# Refining a minibinder against a Segetibacter acetyltransferase

The target was spermidine/spermine N(1)-acetyltransferase from Segetibacter, a member of an enzyme family that acetylates polyamines. The site comprised its N-terminal segment and first strand, together with a neighboring helix that presented both charged and nonpolar side chains.

Target sequence: MAIEDFHIKKIDAEDAHLLSTVALKAYADHYLDLWYDDGKWYMEKYFSEERLLEEINDNNSLFFIAFFKDSPVGFLKLNIKASLERFEDKNSLELERIYLNKEATGNGIGKELIELTIKVAEENSKDLVWLKAMDTSEGPITFYKKMGFEIAGTHRLKHPLMKEELRGMVVMIKNLTGK

Starting binder, 73 residues: MRRVRIYLYDAGGDILYYVVVRVRSDEDDVDEVIRRALRRYFPFFDPEEVRKYRRSGSYSTGRRSFRYRIEIE

Structure prediction before any mutation:
């Protein structure tokens, strides 16, 4: 059986253009149908090089790019200190963005991005990792449950250009205190 | 199937690189797989130091210091 390596690199300010390119591609692969404008507003607002450079330079944000067959295929954004309502007594880390293009799906990269997230959380002495997932995303929710996350609440997005029936999210948590 | 996970950290403790190598169940030299991955992804790193200092440690190259960890499933 052939073994294919992949690697994940921490992103700094000089990588902002690459991150923008990866984020636009990975978002467009999966999420345009959420939006009345095919995601144009969202991508221009959140995945411009300028916006991403600002976020990279925020010392509470960590970005990583995943590479498969030497090509960038997705990215991870973590917020190191991110309190969650009803869990304010926990030292919590947010998995804010985990996106893979379609080419990378099914190669175990998503699992390793979650493992990296948990490793970062542990090394930062976090009690809790949390994320939001679209409540219609049955595959991803099942995947997160297999990784030890559980549903702990709901959230509703307030973006006017997002299709109203697709604004629902679940909040999922993973407790790290028993490690 | 076995997995080798290699973490490289900067001096501040942040993960700089995370490499996953999947190894065939019939692979008989996992250390050479590790050394090959280190040469490919961390060219400033002397892979022969892995044998000397186990699966974790610190490595300095002039003005830079790194910490590493290698986990084998």
């Amino acid at each position: 059986m052939a073994i294919e390596d992949f690697h994940i690199k921490k992103i700094d300010a000089e990588d902002a253009h690459l991150l923008s390119t990866v984020a636009l591609k990975a978002y467009a692969d999966h999420y345009l149908d959420l939006w009345y404008d095919d995601g144009k507003w969202y991508m221009e607002k959140y995945f411009s090089e300028e916006r991403l450079l600002e976020e990279i330079n925020d010392n509470n944000s960590l970005f990583f790019i995943a590479f498969f067959k030497d090509s960038p295929v997705g990215f991870l954004k973590l917020n190191i200190k991110a309190s969650l309502e009803r869990f304010e007594d926990k030292n919590s880390l947010e998995l804010e963005r985990i996106y893979l293009n379609k080419e990378a799906t099914g190669n175990g990269i998503g699992k390793e991005l979650i493992e990296l997230t948990i490793k970062v959380a542990e090394e930062n002495s976090k009690d809790l990792v949390w994320l939001k997932a679209m409540d219609t995303s049955e595959g991803p929710i099942t995947f997160y449950k297999k990784m030890g996350f559980e549903i702990a609440g709901t959230h509703r997005l307030k973006h006017p250009l997002m299709k109203e029936e697709l604004r629902g999210m679940v909040v999922m948590i993973k407790n790290l205190t028993g490690k | 199937m076995r997995r080798v996970r290699i973490y490289l950290y900067d001096a501040g403790g942040d993960i700089l690189y995370y490499v996953v190598v999947r190894v065939r169940s019939d692979e008989d030299d996992v250390d050479e797989v590790i050394r090959r991955a280190l040469r490919r992804y961390f060219p400033f790193f002397d892979p022969e130091e892995v044998r000397k200092y186990r699966r974790s440690g610190s490595y300095s190259t002039g003005r830079r210091s790194f910490r590493y960890r290698i986990e084998i499933e």

The binder's second strand paired with the target's first through backbone hydrogen bonds to target F6, I8 and K10. All structures and binding effects described here were computed, not observed in experiments.

## Step 1: Y7E and Y18K

Binder Y7, in the first strand, lay against target K119. Binder Y18, in the second, paired with target I8, packed against I8, E112 and L116, and hydrogen-bonded to E112. Swapping both for charged residues ranked far lower, so the starting design stayed. No reliable pose emerged, perhaps because charges could not replace the rings' nonpolar packing.

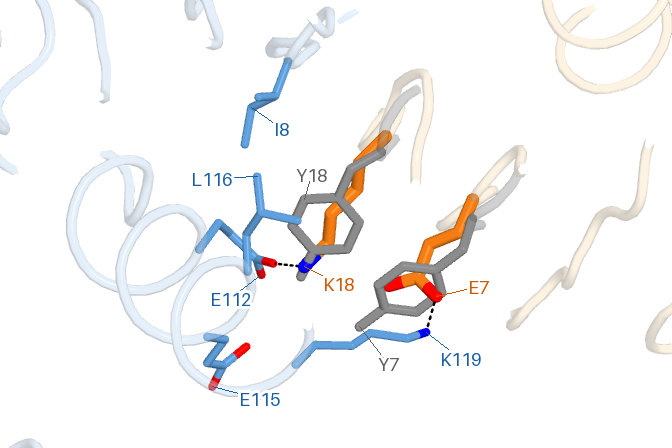
Y7E and Y18K near target I8, E112, L116 and K119, with old side chains gray, new ones orange and target residues blue. Dashes in these pictures mark polar contacts in a single prediction; the discussion ignores those that don't recur across predictions.

## Step 2: Y7F and R36I

Binder Y7 again started against target K119, while R36, in the binder's helix, had no consistent partner. The pair ranked higher and became the best design so far. F7 still lay against K119, suggesting that the hydroxyl was dispensable, and I36 added nonpolar packing with target I3. Either swap could have supplied the gain.

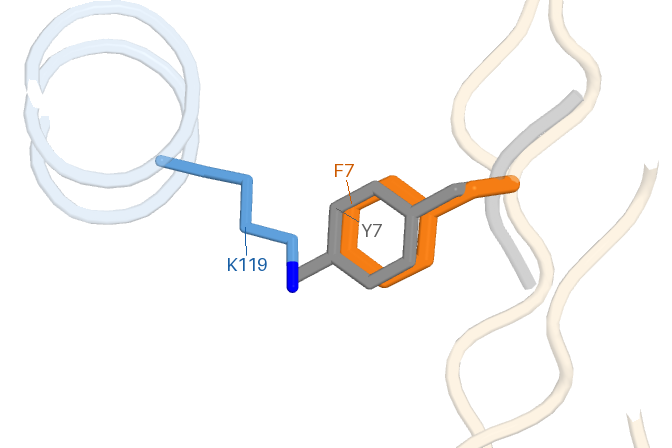
Y7F beside target K119.

## Step 3: R40Y

Binder R40, also in the helix, formed a salt bridge with target D5. With tyrosine there, the design ranked worse and was dropped. Y40 hydrogen-bonded to target D70, but a neutral hydroxyl probably made a poor substitute for a positive charge near these acidic residues.

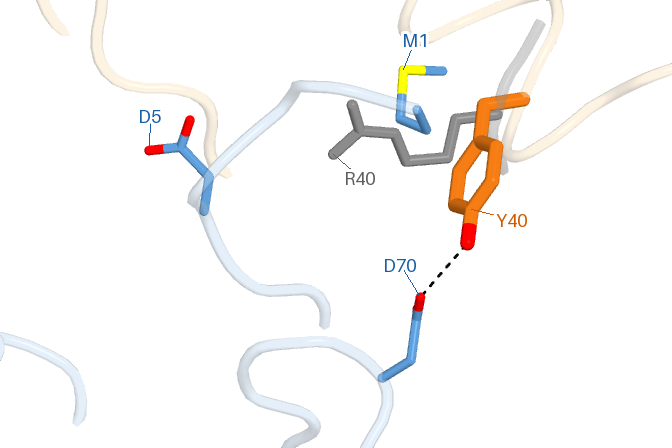
R40Y with target M1, D5 and D70.

## Step 4: R3V

In the binder's first strand, R3 formed salt bridges with target E112 and E115 but also approached the positive K111. Valine was predicted to boost binding and was kept. V3 only grazed E112, while binder R5 moved its salt bridge from E115 to E112 and itself came near K111. Removing one of two neighboring arginines may have eased electrostatic crowding.

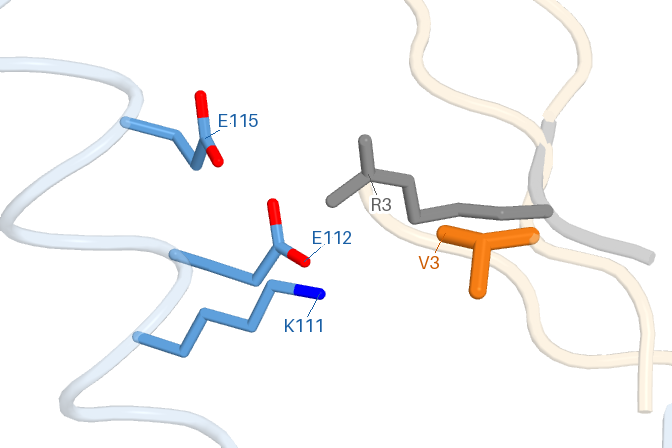
R3V with target K111, E112 and E115.

## Step 5: V20I and R24K

Binder V20 paired with target F6 and packed against F6 and E112, and loop residue R24 rested on target I3. These conservative swaps ranked lower and were discarded. I20 kept valine's contacts, but K24 found no lasting partner, and binder R22 lost its bonds to target I3 and E4. A looser grip on the target's N-terminus was a plausible cause.

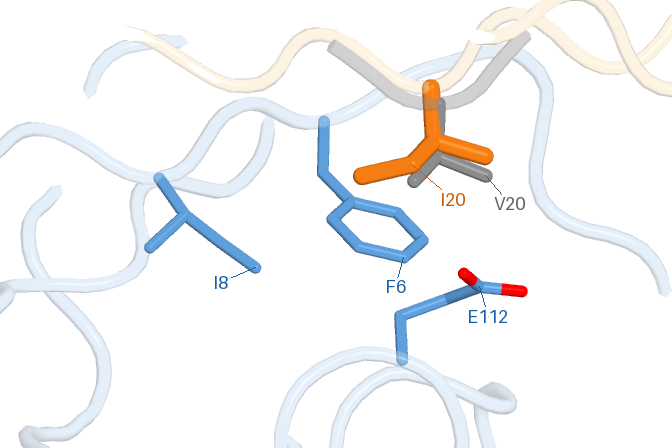
V20I with target F6, I8 and E112.

## Step 6: D14Y

Binder D14, in a loop, formed a salt bridge with target K10. Tyrosine was predicted to diminish binding, so aspartate stayed. The ring made no consistent contact, apparently leaving the lost charge pair uncompensated.

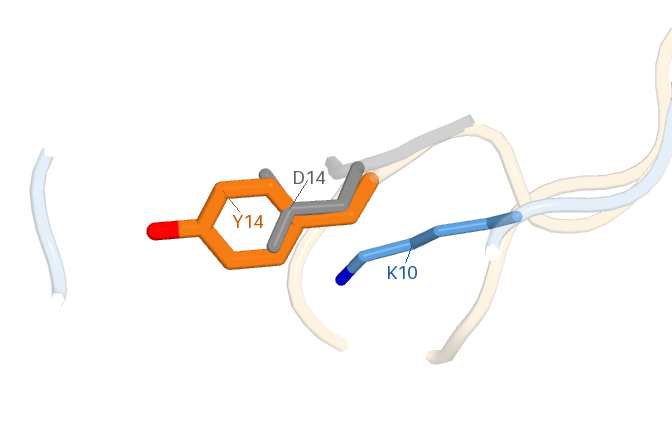
D14Y near target K10.

## Step 7: R22E and E71D

Binder R22, in the second strand, made backbone bonds with target I3 and E4, a salt bridge with E4 and a hydrogen bond to the backbone of N107. Binder E71, in the fourth strand, formed a salt bridge with target K119. The double swap ranked far worse and was rejected.

E22 retained only a backbone bond to E4, and D71 no longer engaged K119. Reversing a charge beside E4 and shortening the reach toward K119 could both have hurt.

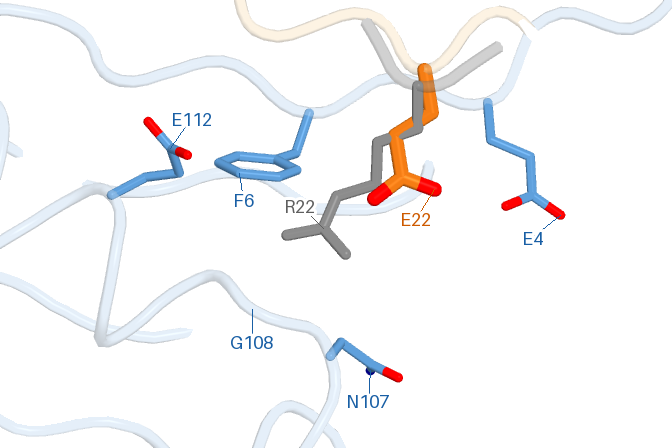
R22E with target E4, F6, N107 and G108.

## Step 8: Y18L

Binder Y18 still touched target I8, E112 and L116, with a hydrogen bond to E112. Leucine ranked better and was carried forward. L18 gave up E112 but preserved the backbone pairing and the packing against I8 and L116. Those two aliphatic residues probably suited a smaller nonpolar partner better than a bulky phenol.

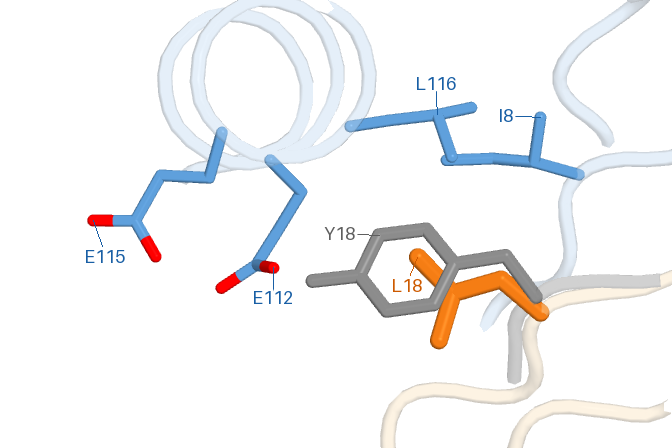
Y18L with target I8, E112, E115 and L116.

## Step 9: V20K and R22Y

Binder V20 sat against target F6 and E112, while R22 bonded to target I3, E4 and N107. Together the swaps were predicted to diminish binding sharply, and neither was retained. K20 gained a salt bridge with E112, but Y22 merely brushed the target's N-terminal segment, and binder L18 lost target L116. One new charge pair seemingly could not repay those losses.

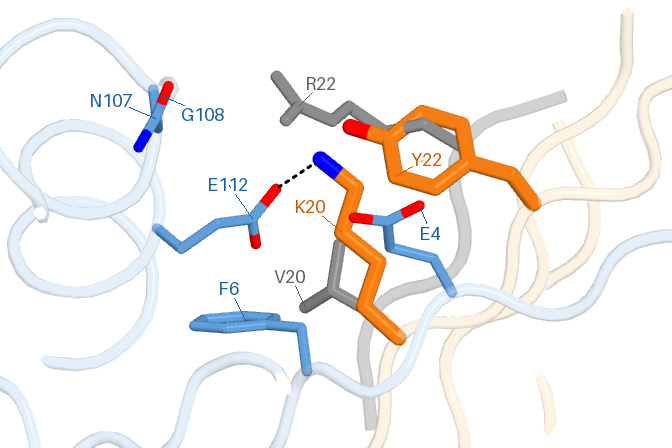
V20K and R22Y with target E4, F6, N107 and E112.

## Step 10: M1P

The binder's first residue, M1, made only glancing contact with target I3. Proline left the ranking essentially unchanged and was not adopted. P1 had no regular partner, consistent with a terminus that contributed little.

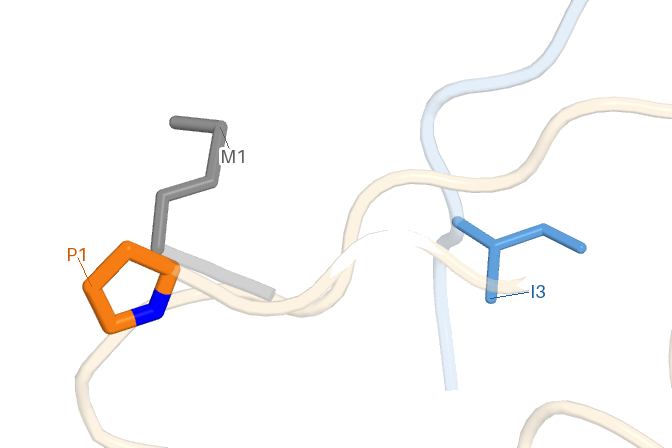
M1P near target I3.

## Step 11: L18Y and R24W

Binder L18 packed against target I8 and L116, and R24 against target I3. This combination ranked below the best design so far and was set aside. Y18 recovered its hydrogen bond to E112, and W24 packed against target A2 and bonded to its backbone. Since step 8 had favored leucine over tyrosine, the reversal may have outweighed anything tryptophan offered.

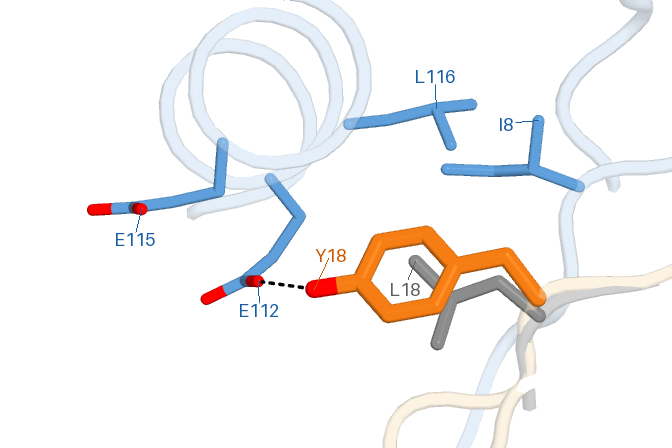
L18Y with target I8, E112, E115 and L116.

## Step 12: Y17M and L18V

Binder Y17 leaned on target K9, while its strand neighbor L18 touched target I8 and L116. The two swaps ranked higher, and both were kept. M17 packed against target H7 instead of K9, V18 preserved leucine's contacts, and binder V33 and I36 gained contact with target I3. Slimmer side chains may have let the chains settle together, though neither swap was tested alone.

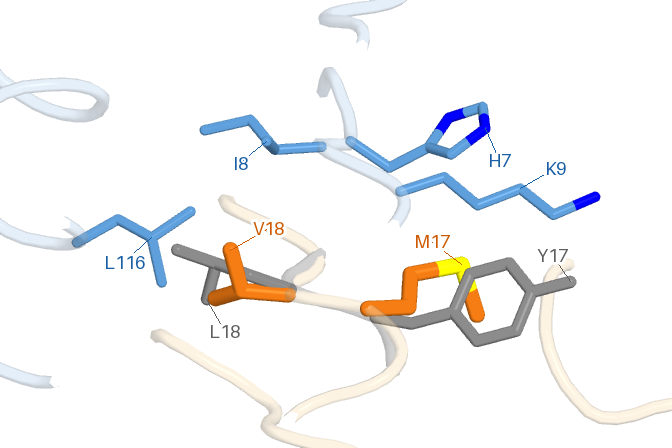
Y17M and L18V with target H7, I8, K9 and L116.

## Step 13: L16F

Binder L16 held target K10 through a backbone hydrogen bond. The phenylalanine variant ranked worse, so leucine remained. F16 kept that bond and added packing against K10, but binder V21, E32 and V33 lost contacts with target M1 or I3. With contacts both gained and lost, the cause was unclear.

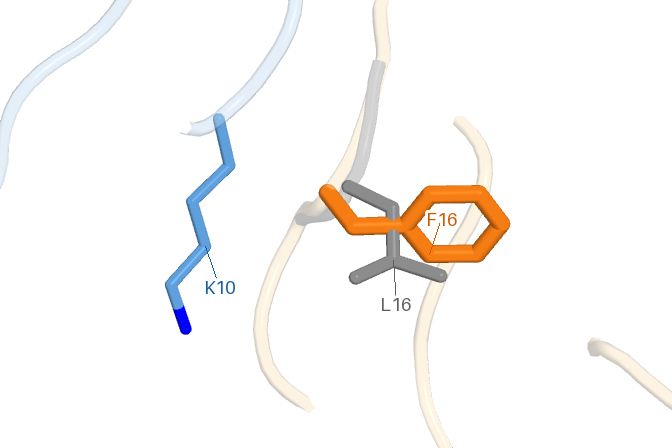
L16F beside target K10.

## Step 14: M17V and Y41D

Binder M17 touched target H7, and Y41, in the helix, packed against target D5 and H7 and hydrogen-bonded to D5. A much lower ranking ruled this pair out. V17 contacted K9 instead of H7, and D41 placed a negative charge near D5. Repulsion and the loss of both contacts with H7 were likely contributors.

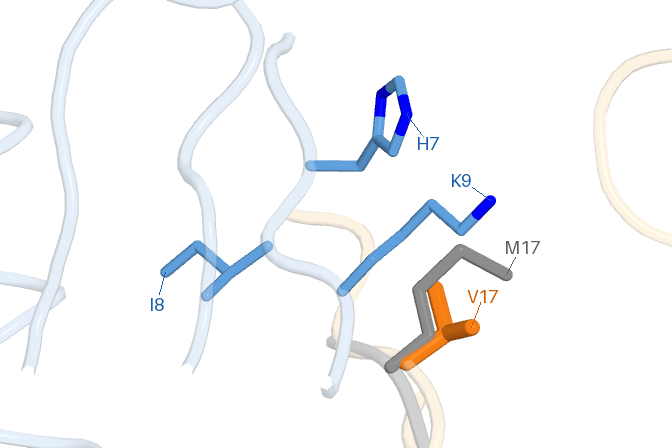
M17V with target H7, I8 and K9.

## Step 15: I36F and Y41F

Binder I36 packed against target M1 and I3, while Y41 touched target H7 and hydrogen-bonded to D5. The two phenylalanines ranked lower and were not kept. F36 had no stable contact, and F41 retained its packing but lacked the hydroxyl to bond with D5. Either loss could have explained the result.

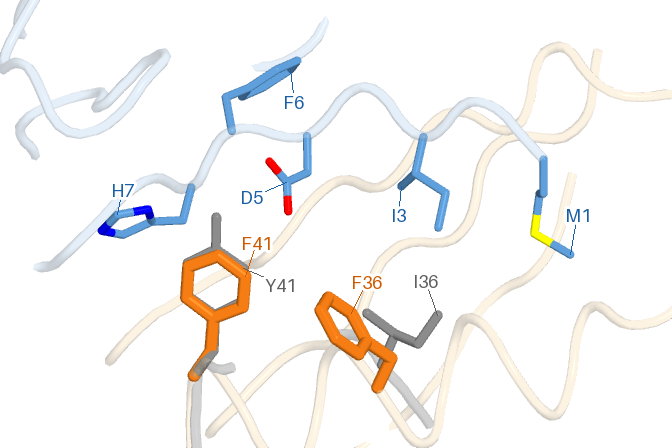
I36F and Y41F with target M1, I3, D5 and H7.

## The final design

The design from step 12 was the overall best. Carrying R3V, Y7F, Y17M, Y18V and R36I, it ranked far higher than the start and had a confidently predicted interface.

Final sequence: MRVVRIFLYDAGGDILMVVVVRVRSDEDDVDEVIRIALRRYFPFFDPEEVRKYRRSGSYSTGRRSFRYRIEIE

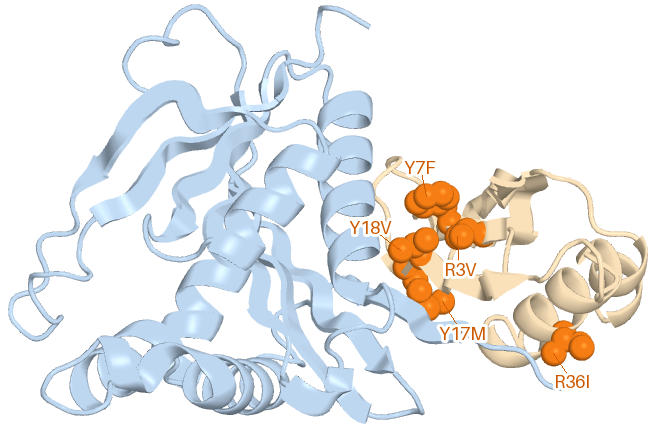
The final complex, with the target pale blue, the binder pale orange and side chains that differ from the start as orange spheres.

## What this target wants from a binder

The predictions favored an interface built on strand pairing, with binder positions 16, 18, 20 and 22 bonded to target K10, I8, F6 and E4. Along that strand, they preferred a compact aliphatic residue at 18, against target I8 and L116, and leucine over phenylalanine at 16. Valine also outranked arginine at binder position 3.

Single swaps supported keeping binder D14 opposite target K10 and binder R40 near target D5. Evidence from paired swaps was less direct. It favored binder F7 and E71 at target K119, methionine at 17 against target H7, valine at 20 against target F6, and arginine at 22 beside target E4. In the binder's helix, it favored isoleucine at 36 against target M1 and I3, and tyrosine at 41 bonded to target D5.

The predictions argued against acidic side chains facing target E4 or D5, charges in place of nonpolar packing, and aromatic rings in place of salt bridges.